# Reading mutations at a minibinder interface

The target is a *Spirosoma endophyticum* protein annotated as a Tat (twin-arginine translocation) pathway signal sequence, possibly shown here as a single domain.

Target sequence: MTEYNLNKLTRRKLINLAFTSAAFLAEVTQPAFKLELYYFEGHFIEVSYRKKKPVNEAVHWQICTVNHFPDSPDNTNYLTIYLTQITLPMGKMKN

Starting 70-residue minibinder: MRRRLDREKYFSSGDLEDLYLELKASKKSPEEIIEEARRAVEEAIGGQDSGAALVLRAIYRKFVEEVRRQ

Computed backbone of the complex, before any changes:
């Protein structure tokens, strides 16, 4: 495909694209929700999660929505949370 | 930011964690770690003025803050 039209993908295919082919850029983790930002061929793909009640001992994140938008100046407002509230997966660094 | 077939040419917050662990194992100073991260991020940006570049700079800024909290 010479052009990327993510609007043609089903939700499942968009999530699969994010997890298998896109570059993971950033994560924002809050007590009740988590966001992951991926990048694929000039498009951002955002996967949002909601915290599911624990089963036994483990906390589980359930995918809530998946969104996508082009990397263009018109869409910079969608990046604000990632520019200000990034969570780094570096637990050892805090110690 | 540049990415094609595999992970060889893209960069993420996870890559910064890997870099930190590698550099810590080599006993490098925090400032050396910060400089290596700066070079990796700037290489990934490649002079682009894009939303992806903004995110990568924010990741770098947060990385520097976390390294310096030691």
């Amino acid at each position: 495909m010479t052009e990327y039209n993510l609007n043609k993908l089903t939700r499942r295919k968009l999530i699969n694209l994010a997890f298998t082919s896109a570059a993971f850029l950033a994560e924002v983790t809050q007590p009740a929700f988590k966001l992951e930002l991926y990048y694929f061929e000039g498009h951002f793909i955002e996967v949002s999660y909601r915290k599911k009640k624990p089963v036994n001992e483990a906390v589980h994140w359930q995918i809530c929505t998946v969104n996508h938008f082009p990397d263009s100046p018109d869409n910079t407002n969608y990046l604000t949370i990632y520019l200000t509230q990034i969570t780094l997966p570096m637990g050892k660094m805090k110690n | 930011m540049r990415r094609r077939l595999d992970r060889e040419k893209y960069f993420s917050s996870g890559d910064l964690e890997d870099l930190y662990l590698e550099l810590k194992a080599s006993k490098k100073s925090p400032e050396e770690i910060i400089e290596e991260a700066r070079r990796a991020v700037e290489e990934a940006i490649g002079g682009q003025d894009s939303g992806a570049a903004l995110v990568l700079r924010a990741i770098y800024r947060k990385f520097v803050e976390e390294v310096r909290r030691q």

The target's site is largely hydrophobic, spanning strands (Leu25, Leu37, Tyr39), a helix (Leu79, Leu83) and the stretch from Ile86 to Met93. Nothing here is measured: structures and effects on binding are all computed. Each mutant is built on and compared with the parent, the best design so far.

## Mutant 1

How would binding shift with p.Arg69Lys?

Prediction: It would probably not shift. Neither side chain, near the end of binder helix 3, holds a steady target contact. The parent stays.

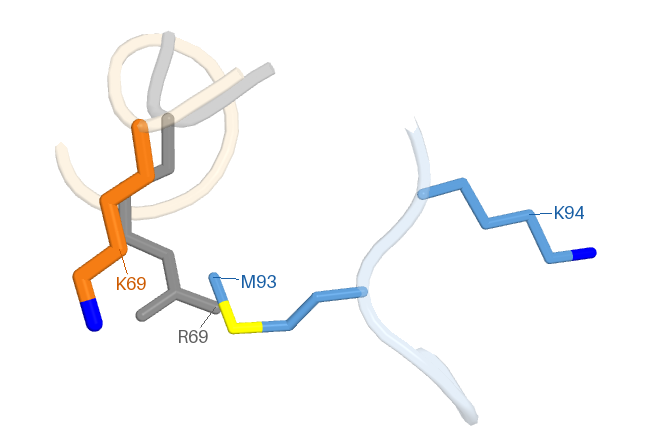
Mutation p.Arg69Lys near target Met93 and Lys94, with the old side chain gray, the new orange and target residues blue. Only one of the repeated predictions is pictured each time, with dashes for its possible hydrogen bonds; the discussion ignores those that don't recur across predictions.

## Mutant 2

Briefly: p.Glu17Arg and binding?

Prediction: No real effect. Both residues rest against target Pro89 from binder helix 1, suggesting that the sign of the charge matters little here. Binder Val55 loses contact with target Leu25. The parent stays.

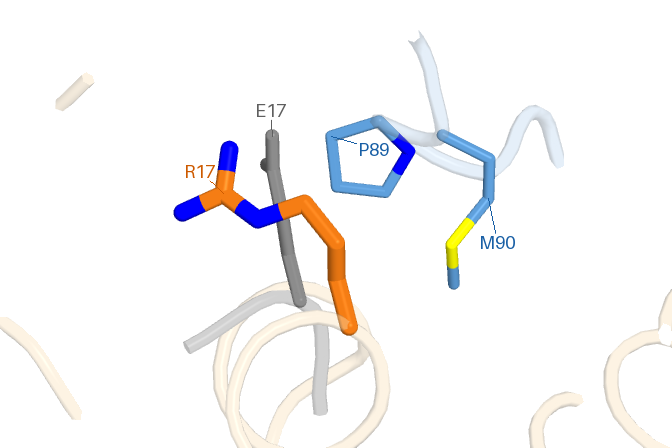
Mutation p.Glu17Arg near target Pro89 and Met90.

## Mutant 3

Does p.Val55Phe hurt binding?

Prediction: Yes, severely. Val55, on binder helix 3, nestles among target Leu25, Leu37 and Leu79. The mutant cannot be placed reliably, plausibly because the ring is too large for that space. The parent stays.

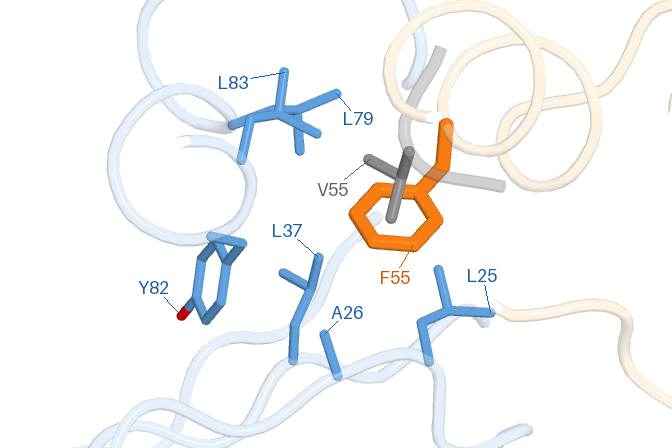
Mutation p.Val55Phe near target Leu25, Leu37 and Leu79.

## Mutant 4

How would binding respond to p.Glu66Leu?

Prediction: It would probably hold steady. Glu66, on binder helix 3, only grazes the target, whereas leucine lies against target Leu88 and Met90. The added hydrophobic contact brings no evident benefit, and the parent stays.

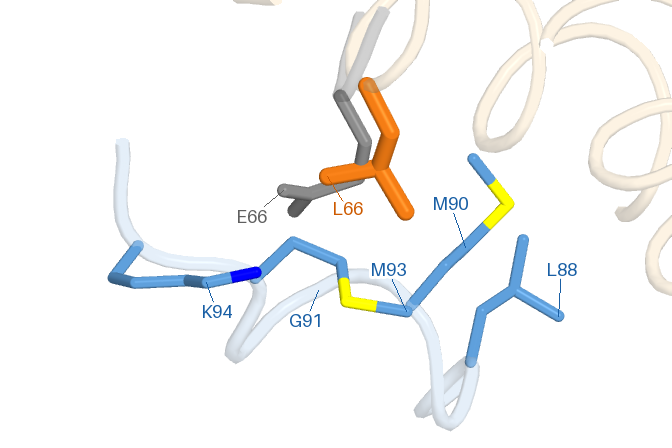
Mutation p.Glu66Leu near target Leu88 and Met90.

## Mutant 5

In short: p.Tyr10Gln + p.Glu66Trp and binding?

Prediction: Little difference. Binder loop residue 10 still touches target Ala23, and tryptophan reaches target Met90. The binder shifts, gaining contact with target Leu83 while its residues 17, 20 and 59 release target Pro89, Met93 and Ile86. Gains and losses may cancel. The parent stays.

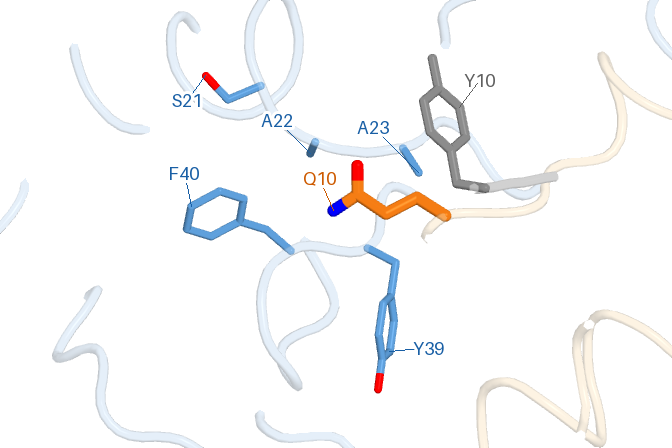
Mutation p.Tyr10Gln near target Ala23 and Tyr39.

## Mutant 6

Would p.Leu16Ala + p.Glu17Arg + p.Leu21Ala harm binding?

Prediction: No, it is essentially neutral. The binder repositions: on helix 1, Ala16 meets target Leu88, Arg17 keeps target Pro89, and Ala21 loses target Lys92. That last contact seems dispensable in this combination. The parent stays.

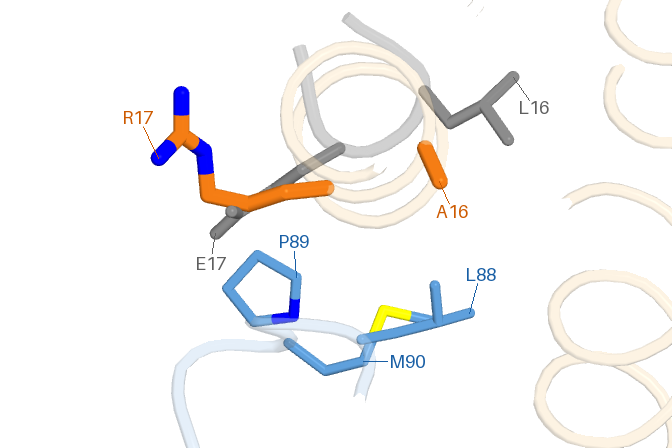
Mutations p.Leu16Ala + p.Glu17Arg near target Leu88, Pro89 and Met90.

## Mutant 7

How would binding change with p.Met1Lys?

Prediction: It would likely stay level. The binder's first residue has no lasting target contact in either form. The parent stays.

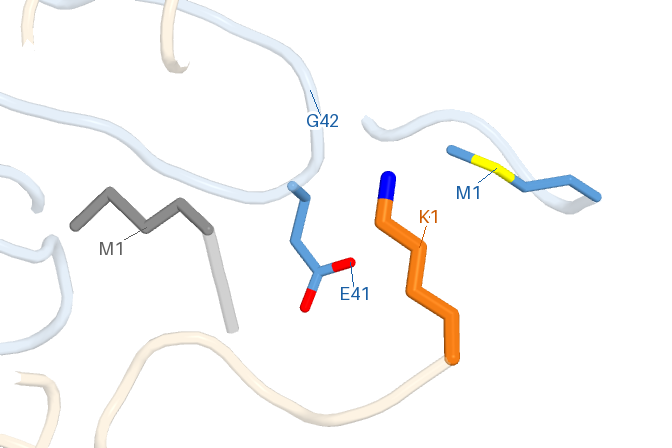
Mutation p.Met1Lys near target Glu41 and Gly42, with the old binder overlaid on the new pose.

## Mutant 8

Briefly: p.Arg39Glu + p.Ala58Asp + p.Lys62Arg and binding?

Prediction: Greatly impaired, with no dependable placement. In the parent, helix 2's Arg39 has no steady target contact, while helix 3's Ala58 and Lys62 touch target Leu83 and Leu88. Burying aspartate against leucine could be costly, but no mutation is tested alone. The parent stays.

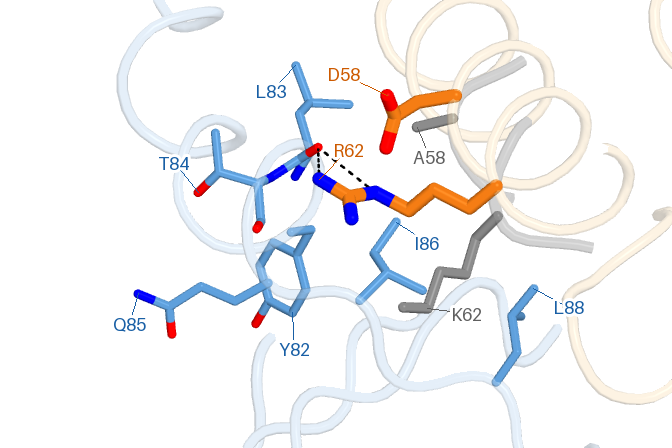
Mutations p.Ala58Asp + p.Lys62Arg near target Leu83, Ile86 and Leu88.

## Mutant 9

Does binding suffer with p.Ser12Asp + p.Ser50Ala + p.Lys62Arg?

Prediction: Yes, badly, and no convincing complex emerges. In the parent's loops, Ser12 touches target Phe24 and Ser50 brushes target Asp71. Arginine at 62 recurs from mutant 8, casting suspicion on its fit against target Leu88, although the accompanying mutations could explain both losses. The parent stays.

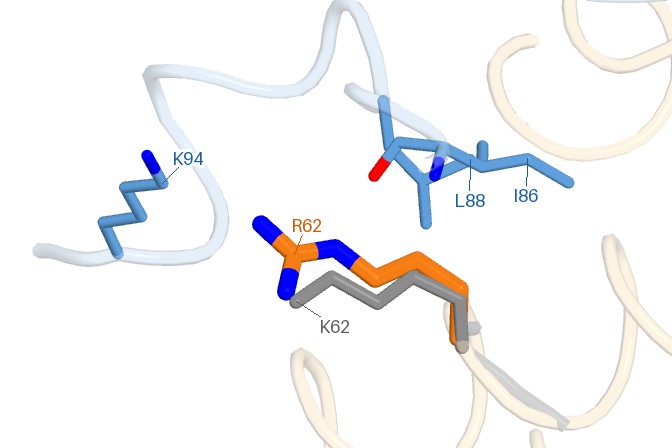
Mutation p.Lys62Arg near target Ile86 and Leu88, with the mutant overlaid on the parent's pose.

## Mutant 10

How would binding shift with p.Leu56Met?

Prediction: Probably very little. Neither residue at this helix 3 position engages the target steadily, though binder Ser12 picks up target Leu25. The parent stays.

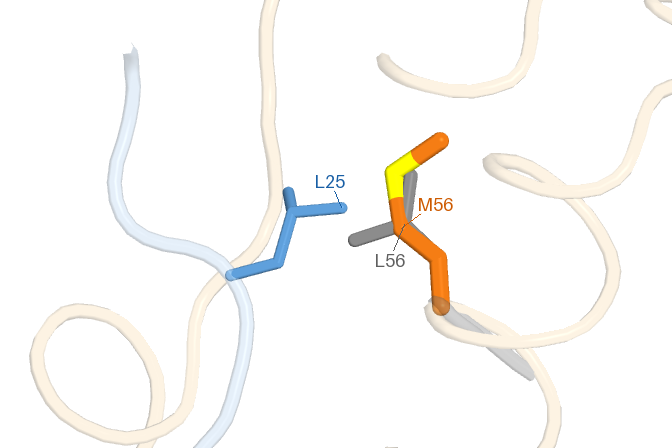
Mutation p.Leu56Met near target Leu25.

## Mutant 11

In short: p.Ser12Arg + p.Ala52Leu + p.Gln70Arg and binding?

Prediction: No appreciable effect. Binder Arg12 and Leu52 keep the old contacts and add target Leu25, binder Val55 gains target Phe44, and the terminal Arg70 remains peripheral. These contacts do not explain the lack of gain. The parent stays.

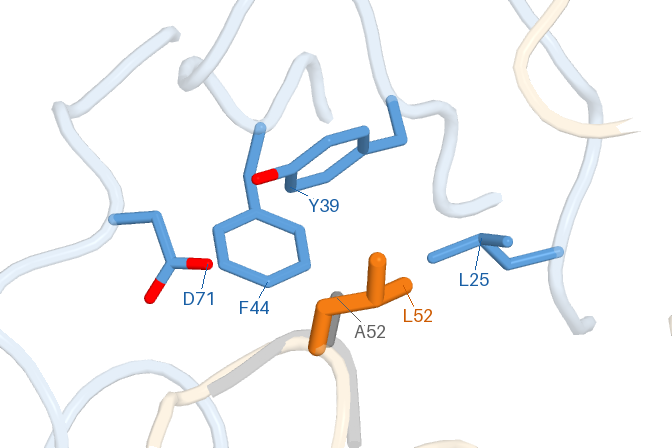
Mutation p.Ala52Leu near target Leu25, Tyr39 and Phe44.

## Mutant 12

Does p.Ser12Gly + p.Glu17Val hurt binding?

Prediction: No, it helps. Glycine only skims target Phe24 and Leu25, while valine keeps target Pro89 and adds Met93. Binder Ile59 and Phe63 gain target Ala26 and Leu88, respectively. Valine may suit this nonpolar patch, and glycine may relax the loop, but their effects cannot be separated. This becomes the parent.

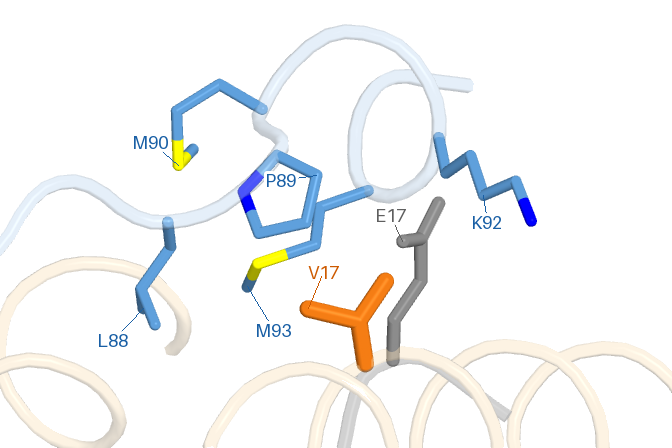
Mutation p.Glu17Val near target Pro89 and Met93.

## Mutant 13

How would binding respond to p.Arg4Ile + p.Ala52Gly + p.Ile59Met?

Prediction: It would likely weaken. Binder loop residue 4 has no steady target contact either way. Glycine keeps the backbone hydrogen bond to target Asp71 but loses target Tyr39, while methionine keeps target Ile86 but loses Ala26. Either loss of packing could contribute. The parent stays.

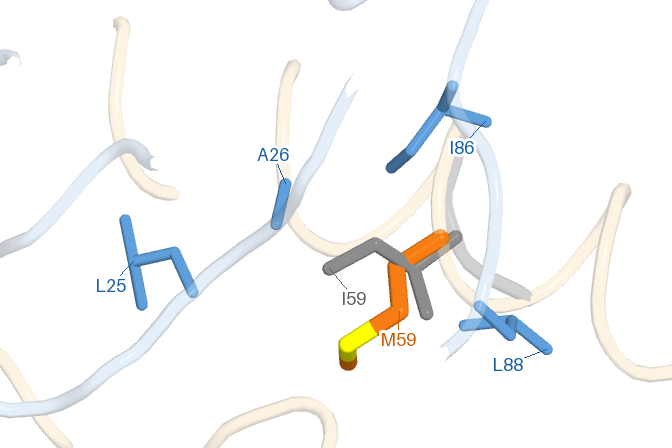
Mutation p.Ile59Met near target Ala26 and Ile86.

## Mutant 14

Briefly: p.Ser13Leu + p.Glu66Gln + p.Val67Asp and binding?

Prediction: Sharply impaired, leaving the binder's position uncertain. The parent's Ser13, on helix 1, hydrogen-bonds to the backbone of target Leu25, its Glu66 touches target Met90, and its Val67 grazes target Met93. Losing a polar side chain at 13 or adding charge at 67 might be responsible. The parent stays.

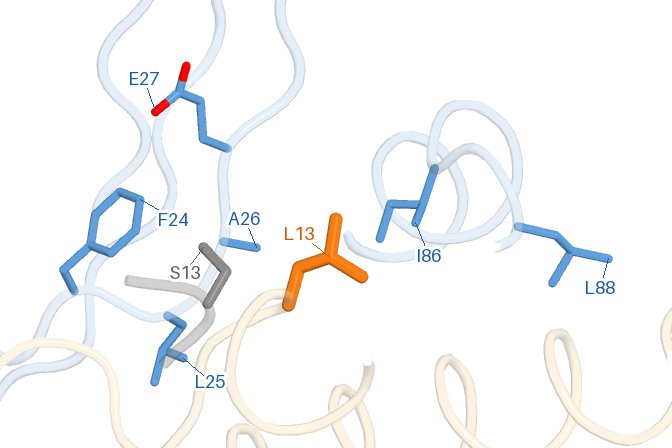
Mutation p.Ser13Leu near target Phe24, Leu25 and Ala26.

## Mutant 15

Would p.Val17Leu + p.Ser50Thr + p.Phe63Lys harm binding?

Prediction: Yes, greatly, with no trustworthy bound arrangement. The parent's Val17 and Phe63 together cover target Leu88, Pro89 and Met93, while its Ser50 hardly reaches target Asp71. Swapping a ring for a charge on that hydrophobic patch is a plausible but unproven cause. The parent stays.

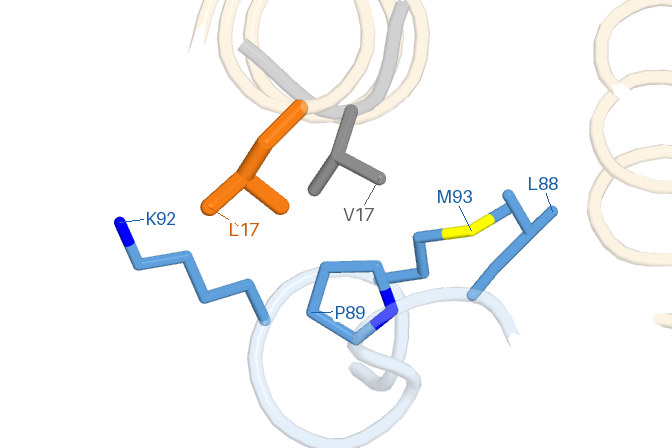
Mutation p.Val17Leu near target Pro89 and Met93, with the mutant overlaid on the parent's pose.

## Mutant 16

How would binding change with p.Ala52Phe?

Prediction: It would probably strengthen. This helix 3 residue retains target Tyr39 and its backbone hydrogen bond to target Asp71, and now reaches target Leu25. Leucine has the same partners in mutant 11 without a gain, so a flat ring may fit better, although those designs also differ elsewhere. This becomes the parent.

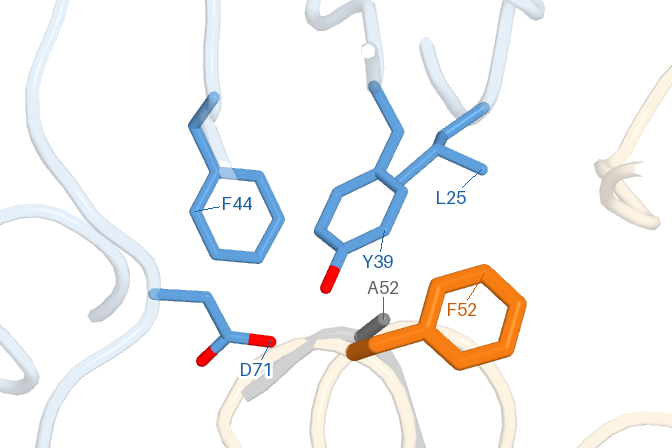
Mutation p.Ala52Phe near target Leu25, Tyr39 and Asp71.

## Mutant 17

Does binding suffer with p.Ser13Gln + p.Phe52Ala + p.Leu56Arg?

Prediction: No, it improves. Glutamine preserves the backbone-to-backbone hydrogen bond with target Leu25, adds hydrogen bonds to the backbones of target Glu27 and Thr87, and lies against target Phe24 through Glu27 and Leu88. Binder Ala52 gives up target Leu25, which binder Arg56 just brushes, and binder Tyr10 loses target Tyr39.

Glutamine's longer reach and amide appear to bridge the target's strand and loop, perhaps outweighing the lost ring, though no mutant isolates it. All three mutations are kept.

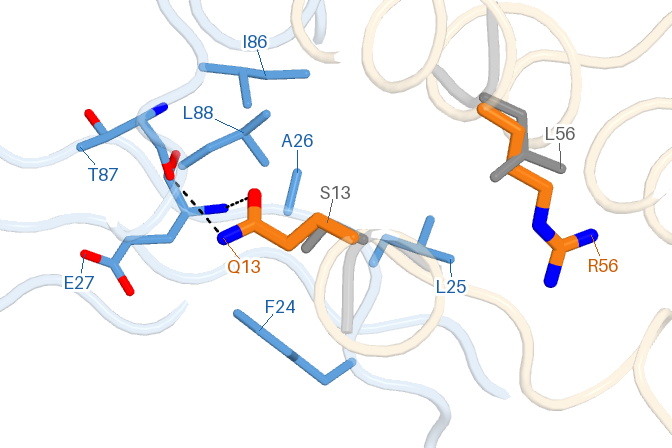
Mutations p.Ser13Gln + p.Leu56Arg near target Leu25, Glu27 and Thr87.

## What this target wants

Mutant 17 is the best design overall, predicted to bind far better than the start. Its net changes are p.Ser12Gly + p.Ser13Gln + p.Glu17Val + p.Leu56Arg.

Final sequence: MRRRLDREKYFGQGDLVDLYLELKASKKSPEEIIEEARRAVEEAIGGQDSGAALVRRAIYRKFVEEVRRQ

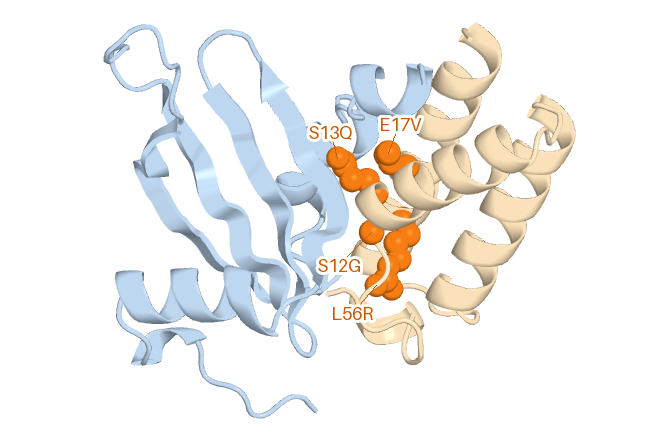
The final complex, with the target pale blue, the binder pale orange and side chains that differ from the start as orange spheres.

The predictions favor a largely hydrophobic face on binder helix 3: compact Val55 among the target's leucines, small Ala58 against target Leu83, branched Ile59 against target Ala26 and Ile86, and Lys62 and aromatic Phe63 over target Leu88. The backbone at binder positions 51 and 52 hydrogen-bonds to target Asp71. Alanine at 52 suffices to reach target Tyr39; phenylalanine is favored as a single change but is untested alongside binder Gln13.

On binder helix 1, they favor glutamine at 13 to bond with the target's backbone and nonpolar valine at 17 against target Pro89, each supported only in combination with other mutations. Binder Tyr20 holds target Met93.

The predictions argue most directly against a bulky ring at binder position 55. More tentatively, they disfavor charge at 58 or 63, arginine at 62, leucine at 13, and reduced packing at 52 and 59.